Researcher: The target is a transposase family protein from Gemella.

Target sequence: MCNYSKSLKTTLQITDENIKILDKTEKIEINGCIHLVYYGVLEASSSSCPHCGKCEITNNGYRKVKVKMPTISDKSAILYLNKQRFICKDCRKSFTAQTTEVRKNSNTSKNLRAGIIKRLSKENTSKEIAESCAVSTNTVLRIQSDLSKTLERPKTLPYY

Starting minibinder: DKIFDEIIDLARKLLKANSEEEIYKLLSKIAKKMEKYAKVPAEVEKKKKDKKTYEIKFNIKINGENFTAKLVDKKGRMKLLFFILFIIYQFNQ

The two are predicted to dock like this:
Amino acid sequence: MCNYSKSLKTTLQITDENIKILDKTEKIEINGCIHLVYYGVLEASSSSCPHCGKCEITNNGYRKVKVKMPTISDKSAILYLNKQRFICKDCRKSFTAQTTEVRKNSNTSKNLRAGIIKRLSKENTSKEIAESCAVSTNTVLRIQSDLSKTLERPKTLPYY
Amino acid sequence: DKIFDEIIDLARKLLKANSEEEIYKLLSKIAKKMEKYAKVPAEVEKKKKDKKTYEIKFNIKINGENFTAKLVDKKGRMKLLFFILFIIYQFNQ
């Protein structure tokens, strides 16, 4: 039986009940920067196939992803999240468990993204935000660009 | 969703607004929609200091905590809207 930690899950501010955090931590140093490392598993209790809607699914291993978390005591925090994979017996297509804690095709947790957006609403530069959040400046700029496009995009473009 | 789209439409109008009165009215409409969307109190206050200076304050109370943003000129509108989006995203996930 894996040892899960409720207190580490609280520290990471993860509310998804399908995510369990292992009771182990690591601290690594890269180029003088401390990184706190955590491990978790994402499992679905039951689901239908997102491709065909049928309920005949089986486990198909796991996919490990690296998720950047909000800093803890100014140190970078990384969650290695082992996402359960499935295969549908009916359509034979595979799929991966999903969570709102990290956007699809993103390595940035929802709370880290929210923290970046909050800082973008203040008088911080992209470089300052990147340093404070332990992310690349490019990550901050990408988030800023996505937000700006949402606010400036017209509903319908006129034909010319 | 529908309420979110309405807030975004108002935000786009706010970016095009030409007067502090228009900005205040649009932000007040945004606050009302955010109250419906997030089911928390939100208010907007306006204080004009002289002919060319004003302060529009947006305040929203979430779980007993006040979150406040201020607008003192047209240049700050985008940052104010980022603050509003920050609030919305906390409730949309």

Modeller: All structures and outcomes here are computed predictions, with no binding measurements behind them.

Researcher: Is the p.Asp9Tyr+p.Leu15Gly+p.Phe83Ser+p.Tyr89Lys variant worth pursuing for predicted binding?

Modeller: No, it is predicted to bind worse than the starting design, which remains our reference. In the binder's first helix, Leu15 grazes target Leu151, and in its third, Phe83 grazes target Ser121. Binder Asp9 and Tyr89 make no lasting contact. The variant has no reliable placement on the target. Glycine may destabilize the first helix, but the substitutions cannot be judged separately.

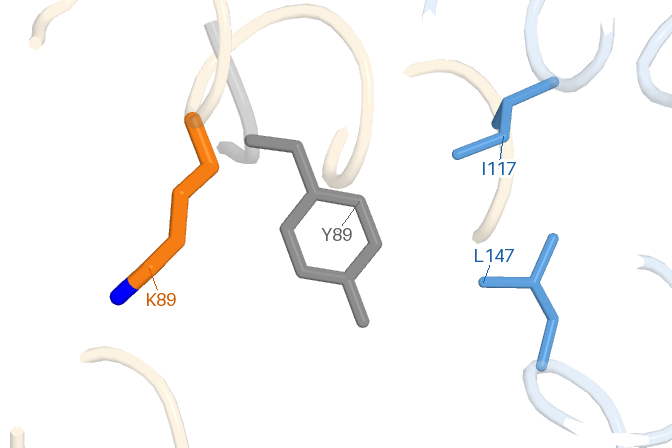
The p.Tyr89Lys substitution overlaid on the reference pose near target Ile117 and Leu147, with the old side chain gray, the new one orange and target residues blue. Each close-up shows one of several predicted models, with close polar atoms joined by dashes; the text counts only contacts that most of the models share.

Researcher: Does the p.Lys79Leu variant lose predicted affinity for the target?

Modeller: Yes, predicted affinity is lost, so the reference stands. Binder Lys79, in the third helix, lies against target Ser121 and Lys122 and hydrogen-bonds to the latter's backbone. With leucine, the binding arrangement becomes uncertain. Its side chain cannot donate a hydrogen bond, which probably matters beside this target loop.

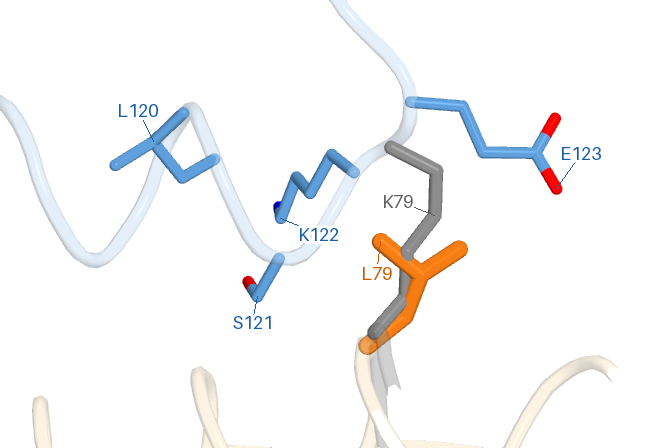
The p.Lys79Leu substitution beside target Leu120, Ser121, Lys122 and Glu123.

Researcher: Tell me what p.Phe86Thr does to modelled affinity.

Modeller: It lowers modelled affinity, and phenylalanine stays. From the binder's third helix, Phe86 covers Ala114, Ile117 and Lys118 on a target helix. The threonine variant finds no convincing position. A short, partly polar side chain likely leaves too much of that nonpolar surface uncovered.

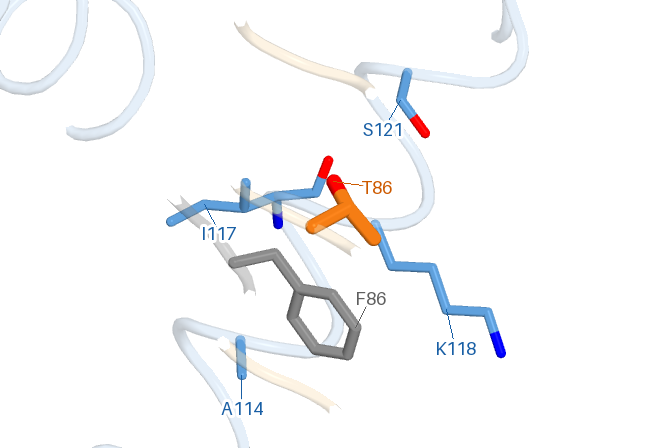
The p.Phe86Thr substitution with target Ala114, Ile117 and Lys118.

Researcher: Does p.Pro41Glu+p.Asp73Leu+p.Leu85Phe+p.Tyr89Glu make the predicted binder–target association less stable?

Modeller: No, the predicted association becomes far more stable, and this variant is the new reference. In the binder's third helix, Phe85 keeps leucine's contacts with target Leu147 and Leu151 and also reaches Thr150. Binder Glu89, unlike the tyrosine, forms salt bridges with target Arg103 and Arg113 and rests against Ile117. Elsewhere, binder Ile8 meets target Thr150, while binder Phe82 loses target Leu151.

Binder positions 41, in a strand, and 73, in a loop, have no persistent target contact before or after. Broader aromatic packing and charge pairing are both plausible contributors, but no single substitution can take the credit.

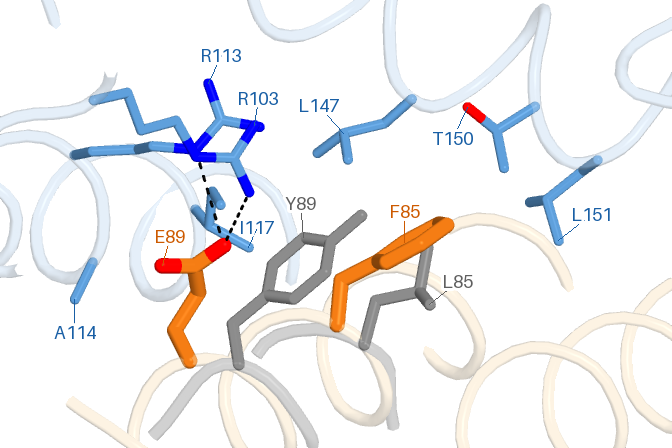
The p.Leu85Phe+p.Tyr89Glu substitutions with target Arg103, Arg113, Ile117, Leu147, Thr150 and Leu151.

Researcher: Going by predicted binding, is p.Phe82Tyr worth pursuing?

Modeller: Yes, it is expected to bind better and becomes the reference. Binder Phe82, in the third helix, sits among Leu120, Ser121, Gln144 and Leu147, spanning the target's helices. Tyrosine keeps these neighbours and turns the Gln144 contact into a hydrogen bond. The site appears to suit a ring for the leucines with a hydroxyl for the glutamine's amide.

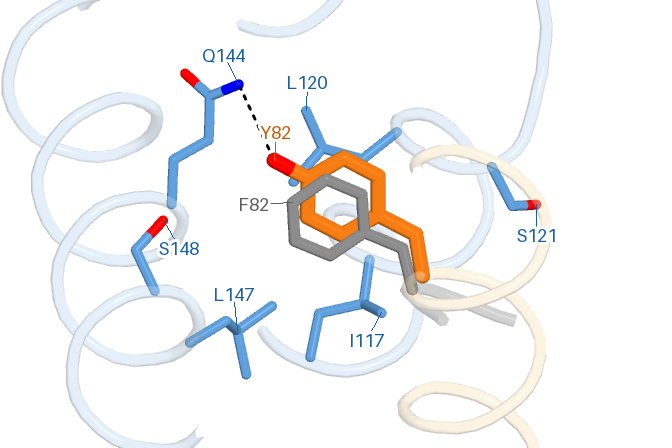
The p.Phe82Tyr substitution among target Leu120, Ser121, Gln144 and Leu147.

Researcher: Is the p.Phe86Tyr variant expected to lose affinity?

Modeller: Yes, much predicted affinity is lost, so the reference keeps Phe86. Tyrosine still touches target Ala114, Ile117 and Lys118. Binder Asp5 gains a salt bridge with target Lys155 and binder Met78 settles against target Leu151, while binder Phe85 loses target Thr150. These contacts don't explain so large a drop. Possibly the hydroxyl sheds water without finding a hydrogen-bond partner.

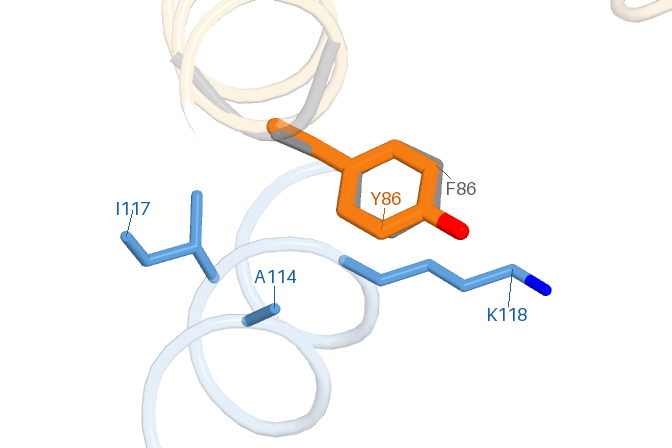
The p.Phe86Tyr substitution beside target Ala114, Ile117 and Lys118.

Researcher: Tell me what p.Glu89Thr does to computed affinity.

Modeller: It raises computed affinity and is carried into the reference. Binder position 89 gives up its salt bridges to target Arg103 and Arg113 and its contact with Ile117, and rests on Ala114 instead. Binder Asp5 also comes against target Lys155. A compact side chain may fit here more easily, and exposed salt bridges often yield little because water competes for the charges.

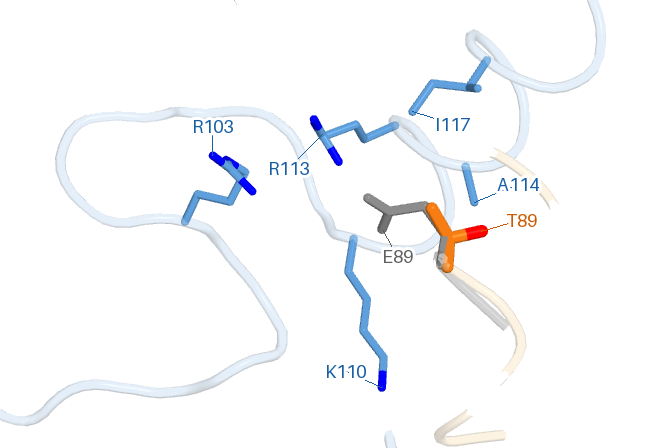
The p.Glu89Thr substitution with target Arg103, Arg113, Ala114 and Ile117.

Researcher: Does p.Phe85Glu make the modelled association less stable?

Modeller: Yes, the modelled association becomes far less stable, and the reference is unchanged. Binder Phe85 lies across target Leu147, Thr150 and Leu151, whereas glutamate yields no dependable complex. The likely cost is losing the ring and putting a charge against a largely hydrophobic patch.

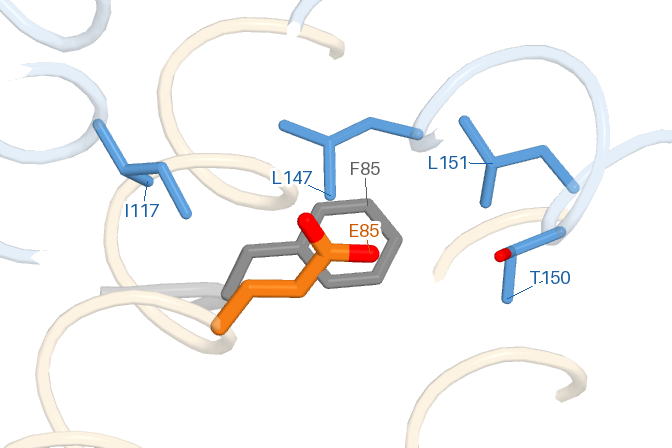
The p.Phe85Glu substitution overlaid on the reference pose near target Leu147, Thr150 and Leu151.

Researcher: Do the binding predictions make p.Tyr82Thr worth pursuing?

Modeller: No, it is predicted to bind far worse, so Tyr82 stays. That binder ring contacts target Leu120, Ser121 and Leu147 and hydrogen-bonds to Gln144. With threonine, the binder's position is unresolved. Threonine also has a hydroxyl, but is probably too short to reach the glutamine or fill the space between the leucines.

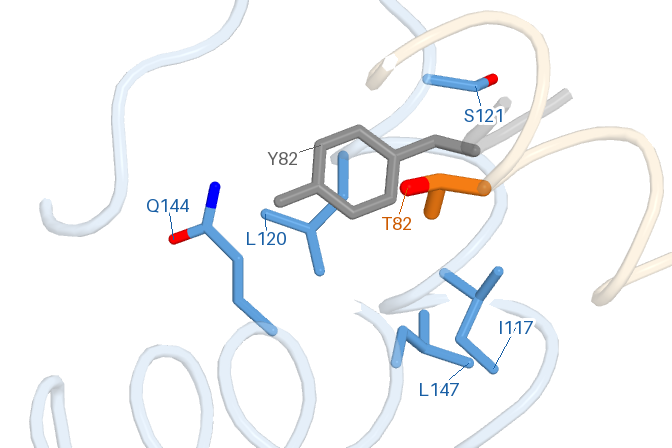
The p.Tyr82Thr substitution among target Leu120, Ser121, Gln144 and Leu147.

Researcher: Does the p.Arg12Phe+p.Lys79His+p.Leu81Arg+p.Phe85Tyr variant lose computed affinity?

Modeller: Yes, the computed loss is large, and none of these is kept. From the binder's first helix, Arg12 hydrogen-bonds to the backbone of target Thr150, Leu151 and Arg153 and leans on Leu151 and Pro154. In this reference, binder Lys79 bonds to the backbone of target Leu120 and Lys122. Binder Leu81 only brushes target Leu151, part of the patch under binder Phe85.

The variant cannot be placed reliably. Phenylalanine cannot supply arginine's hydrogen bonds, histidine lacks lysine's reach, and the other substitutions add polarity near leucines. Any of these could contribute.

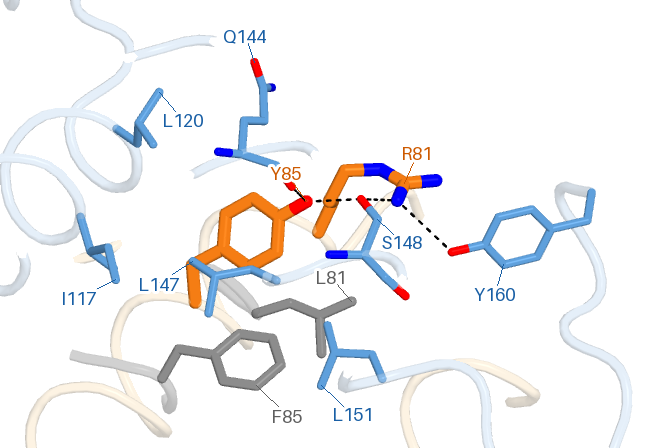
The p.Leu81Arg+p.Phe85Tyr substitutions with target Ile117, Leu147 and Leu151.

Researcher: Tell me what p.Phe86Met does to predicted affinity.

Modeller: It lowers predicted affinity sharply, and the reference holds. Where binder Phe86 covers target Ala114, Ile117 and Lys118, methionine gives no trustworthy arrangement. Hydrophobicity alone seems insufficient: together with threonine and tyrosine, this suggests a preference for a rigid, entirely nonpolar ring.

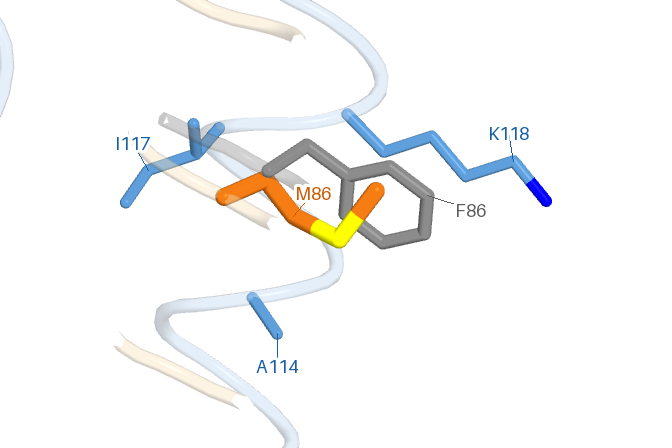
The p.Phe86Met substitution near target Ala114, Ile117 and Lys118.

Researcher: Is p.Asp5Asn+p.Ile8Phe+p.Lys79Arg+p.Phe86Leu expected to make the association less stable?

Modeller: Yes, it is expected to be far less stable, so the reference stays. In the binder's first helix, Asp5 touches target Lys155 and Ile8 touches target Thr150. The variant's contacts are too uncertain to describe. Arginine keeps binder Lys79's charge but offers the target backbone a different geometry, and leucine removes binder Phe86's ring. The latter fits the earlier losses at that position, though its share is not isolated.

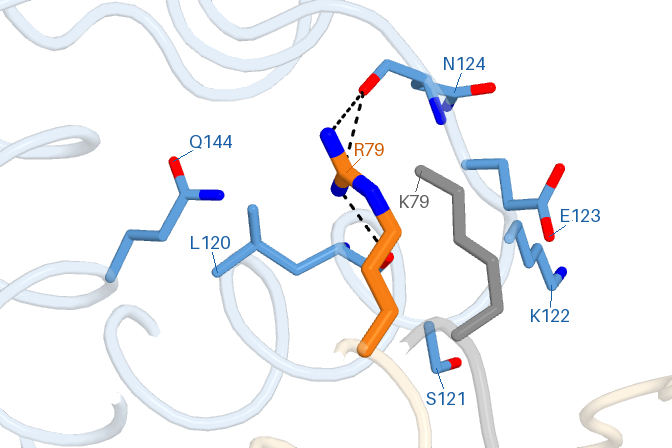
The p.Lys79Arg substitution beside target Leu120, Ser121, Lys122 and Glu123.

Researcher: Is the p.Ala11Ser variant worth pursuing for modelled binding?

Modeller: Not for binding, which is predicted to be about the same, so the reference keeps alanine. Either residue, in the binder's first helix, only skims target Leu151. Binder Asp5 loses its contact with target Lys155, suggesting that this contact contributes little.

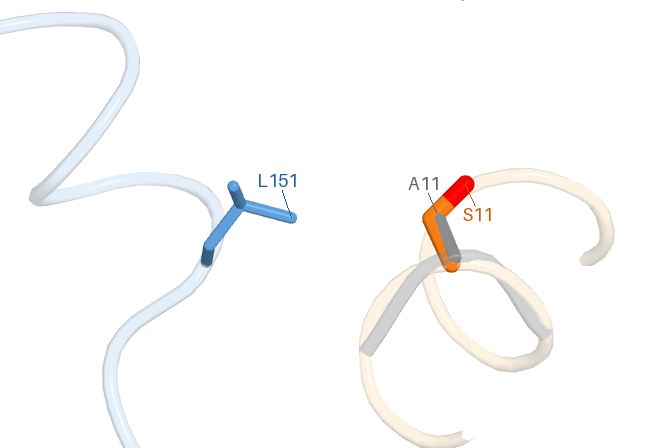
The p.Ala11Ser substitution next to target Leu151.

Researcher: Does the p.Asp5Glu+p.Tyr82Glu+p.Phe86Leu+p.Thr89Val variant lose modelled affinity?

Modeller: Yes, modelled affinity falls steeply, and the reference is retained. No well-defined complex emerges. The substitutions at binder Asp5, by target Lys155, and binder Thr89, by target Ala114, are chemically modest. The others remove the rings facing target Leu120 and Ile117 and bring a charge near the target's leucines. Those are likelier causes, but their effects cannot be separated.

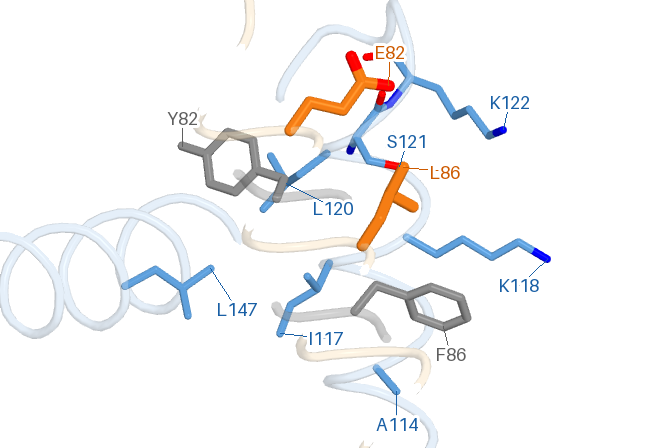
The p.Tyr82Glu+p.Phe86Leu substitutions overlaid on the reference pose with target Ala114, Ile117, Lys118, Leu120 and Leu147.

Researcher: Does p.Met78Trp make the computed association less stable?

Modeller: Yes, the computed association is much less stable, and methionine stays. Binder Met78, in the third helix, makes only glancing contact with target Leu151, yet tryptophan leaves the binder without a clear placement. That light contact doesn't explain the loss, although the bulky ring may crowd its surroundings.

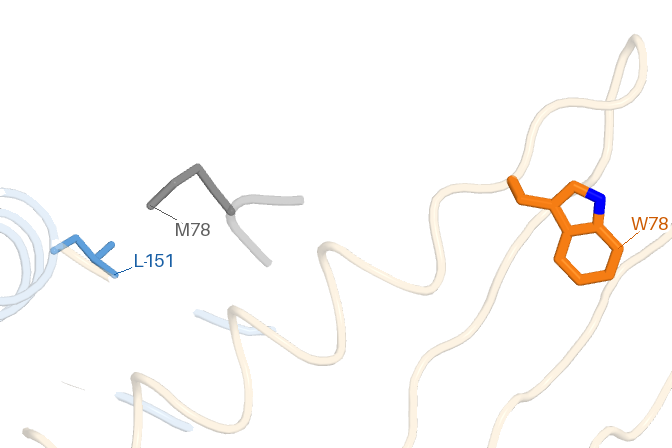
The p.Met78Trp substitution overlaid on the reference pose beside target Leu151.

Researcher: Which design comes out best overall?

Modeller: The current reference, which differs from the start by p.Pro41Glu+p.Asp73Leu+p.Phe82Tyr+p.Leu85Phe+p.Tyr89Thr. It is predicted to bind far better than the start, with a confidently modelled interface.

Final sequence: DKIFDEIIDLARKLLKANSEEEIYKLLSKIAKKMEKYAKVEAEVEKKKKDKKTYEIKFNIKINGENFTAKLVLKKGRMKLLYFIFFIITQFNQ

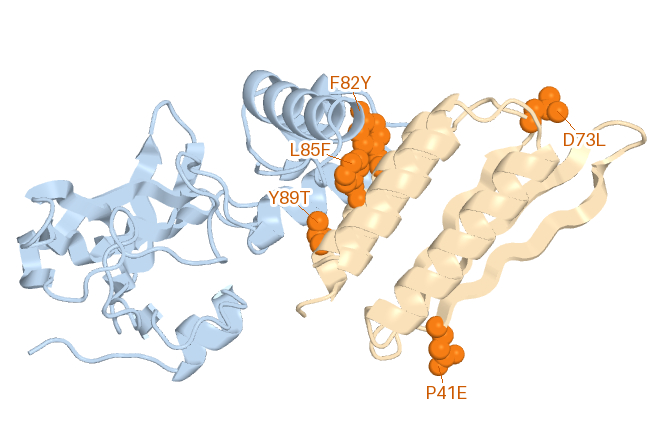
The whole final complex, with the target pale blue, the binder pale orange and side chains that differ from the start as orange spheres.

Researcher: What does this target want from a binder?

Modeller: The predictions favor an aromatic face on the binder's third helix. That means tyrosine at 82, between target Leu120 and Leu147 and bonded to Gln144; phenylalanine at 85, over target Leu147, Thr150 and Leu151; and phenylalanine at 86, over target Ala114, Ile117 and Lys118.

Around that face, they favor long hydrogen-bond donors reaching the target backbone, namely binder Lys79 and probably Arg12, which is never substituted alone. At binder position 89, compact threonine is preferred to salt-bridging glutamate.

Within the binder, the predictions argue against tryptophan at 78, leucine at 79, a short side chain at 82, a negative charge at 85, and replacing Phe86, even with something as similar as methionine or tyrosine.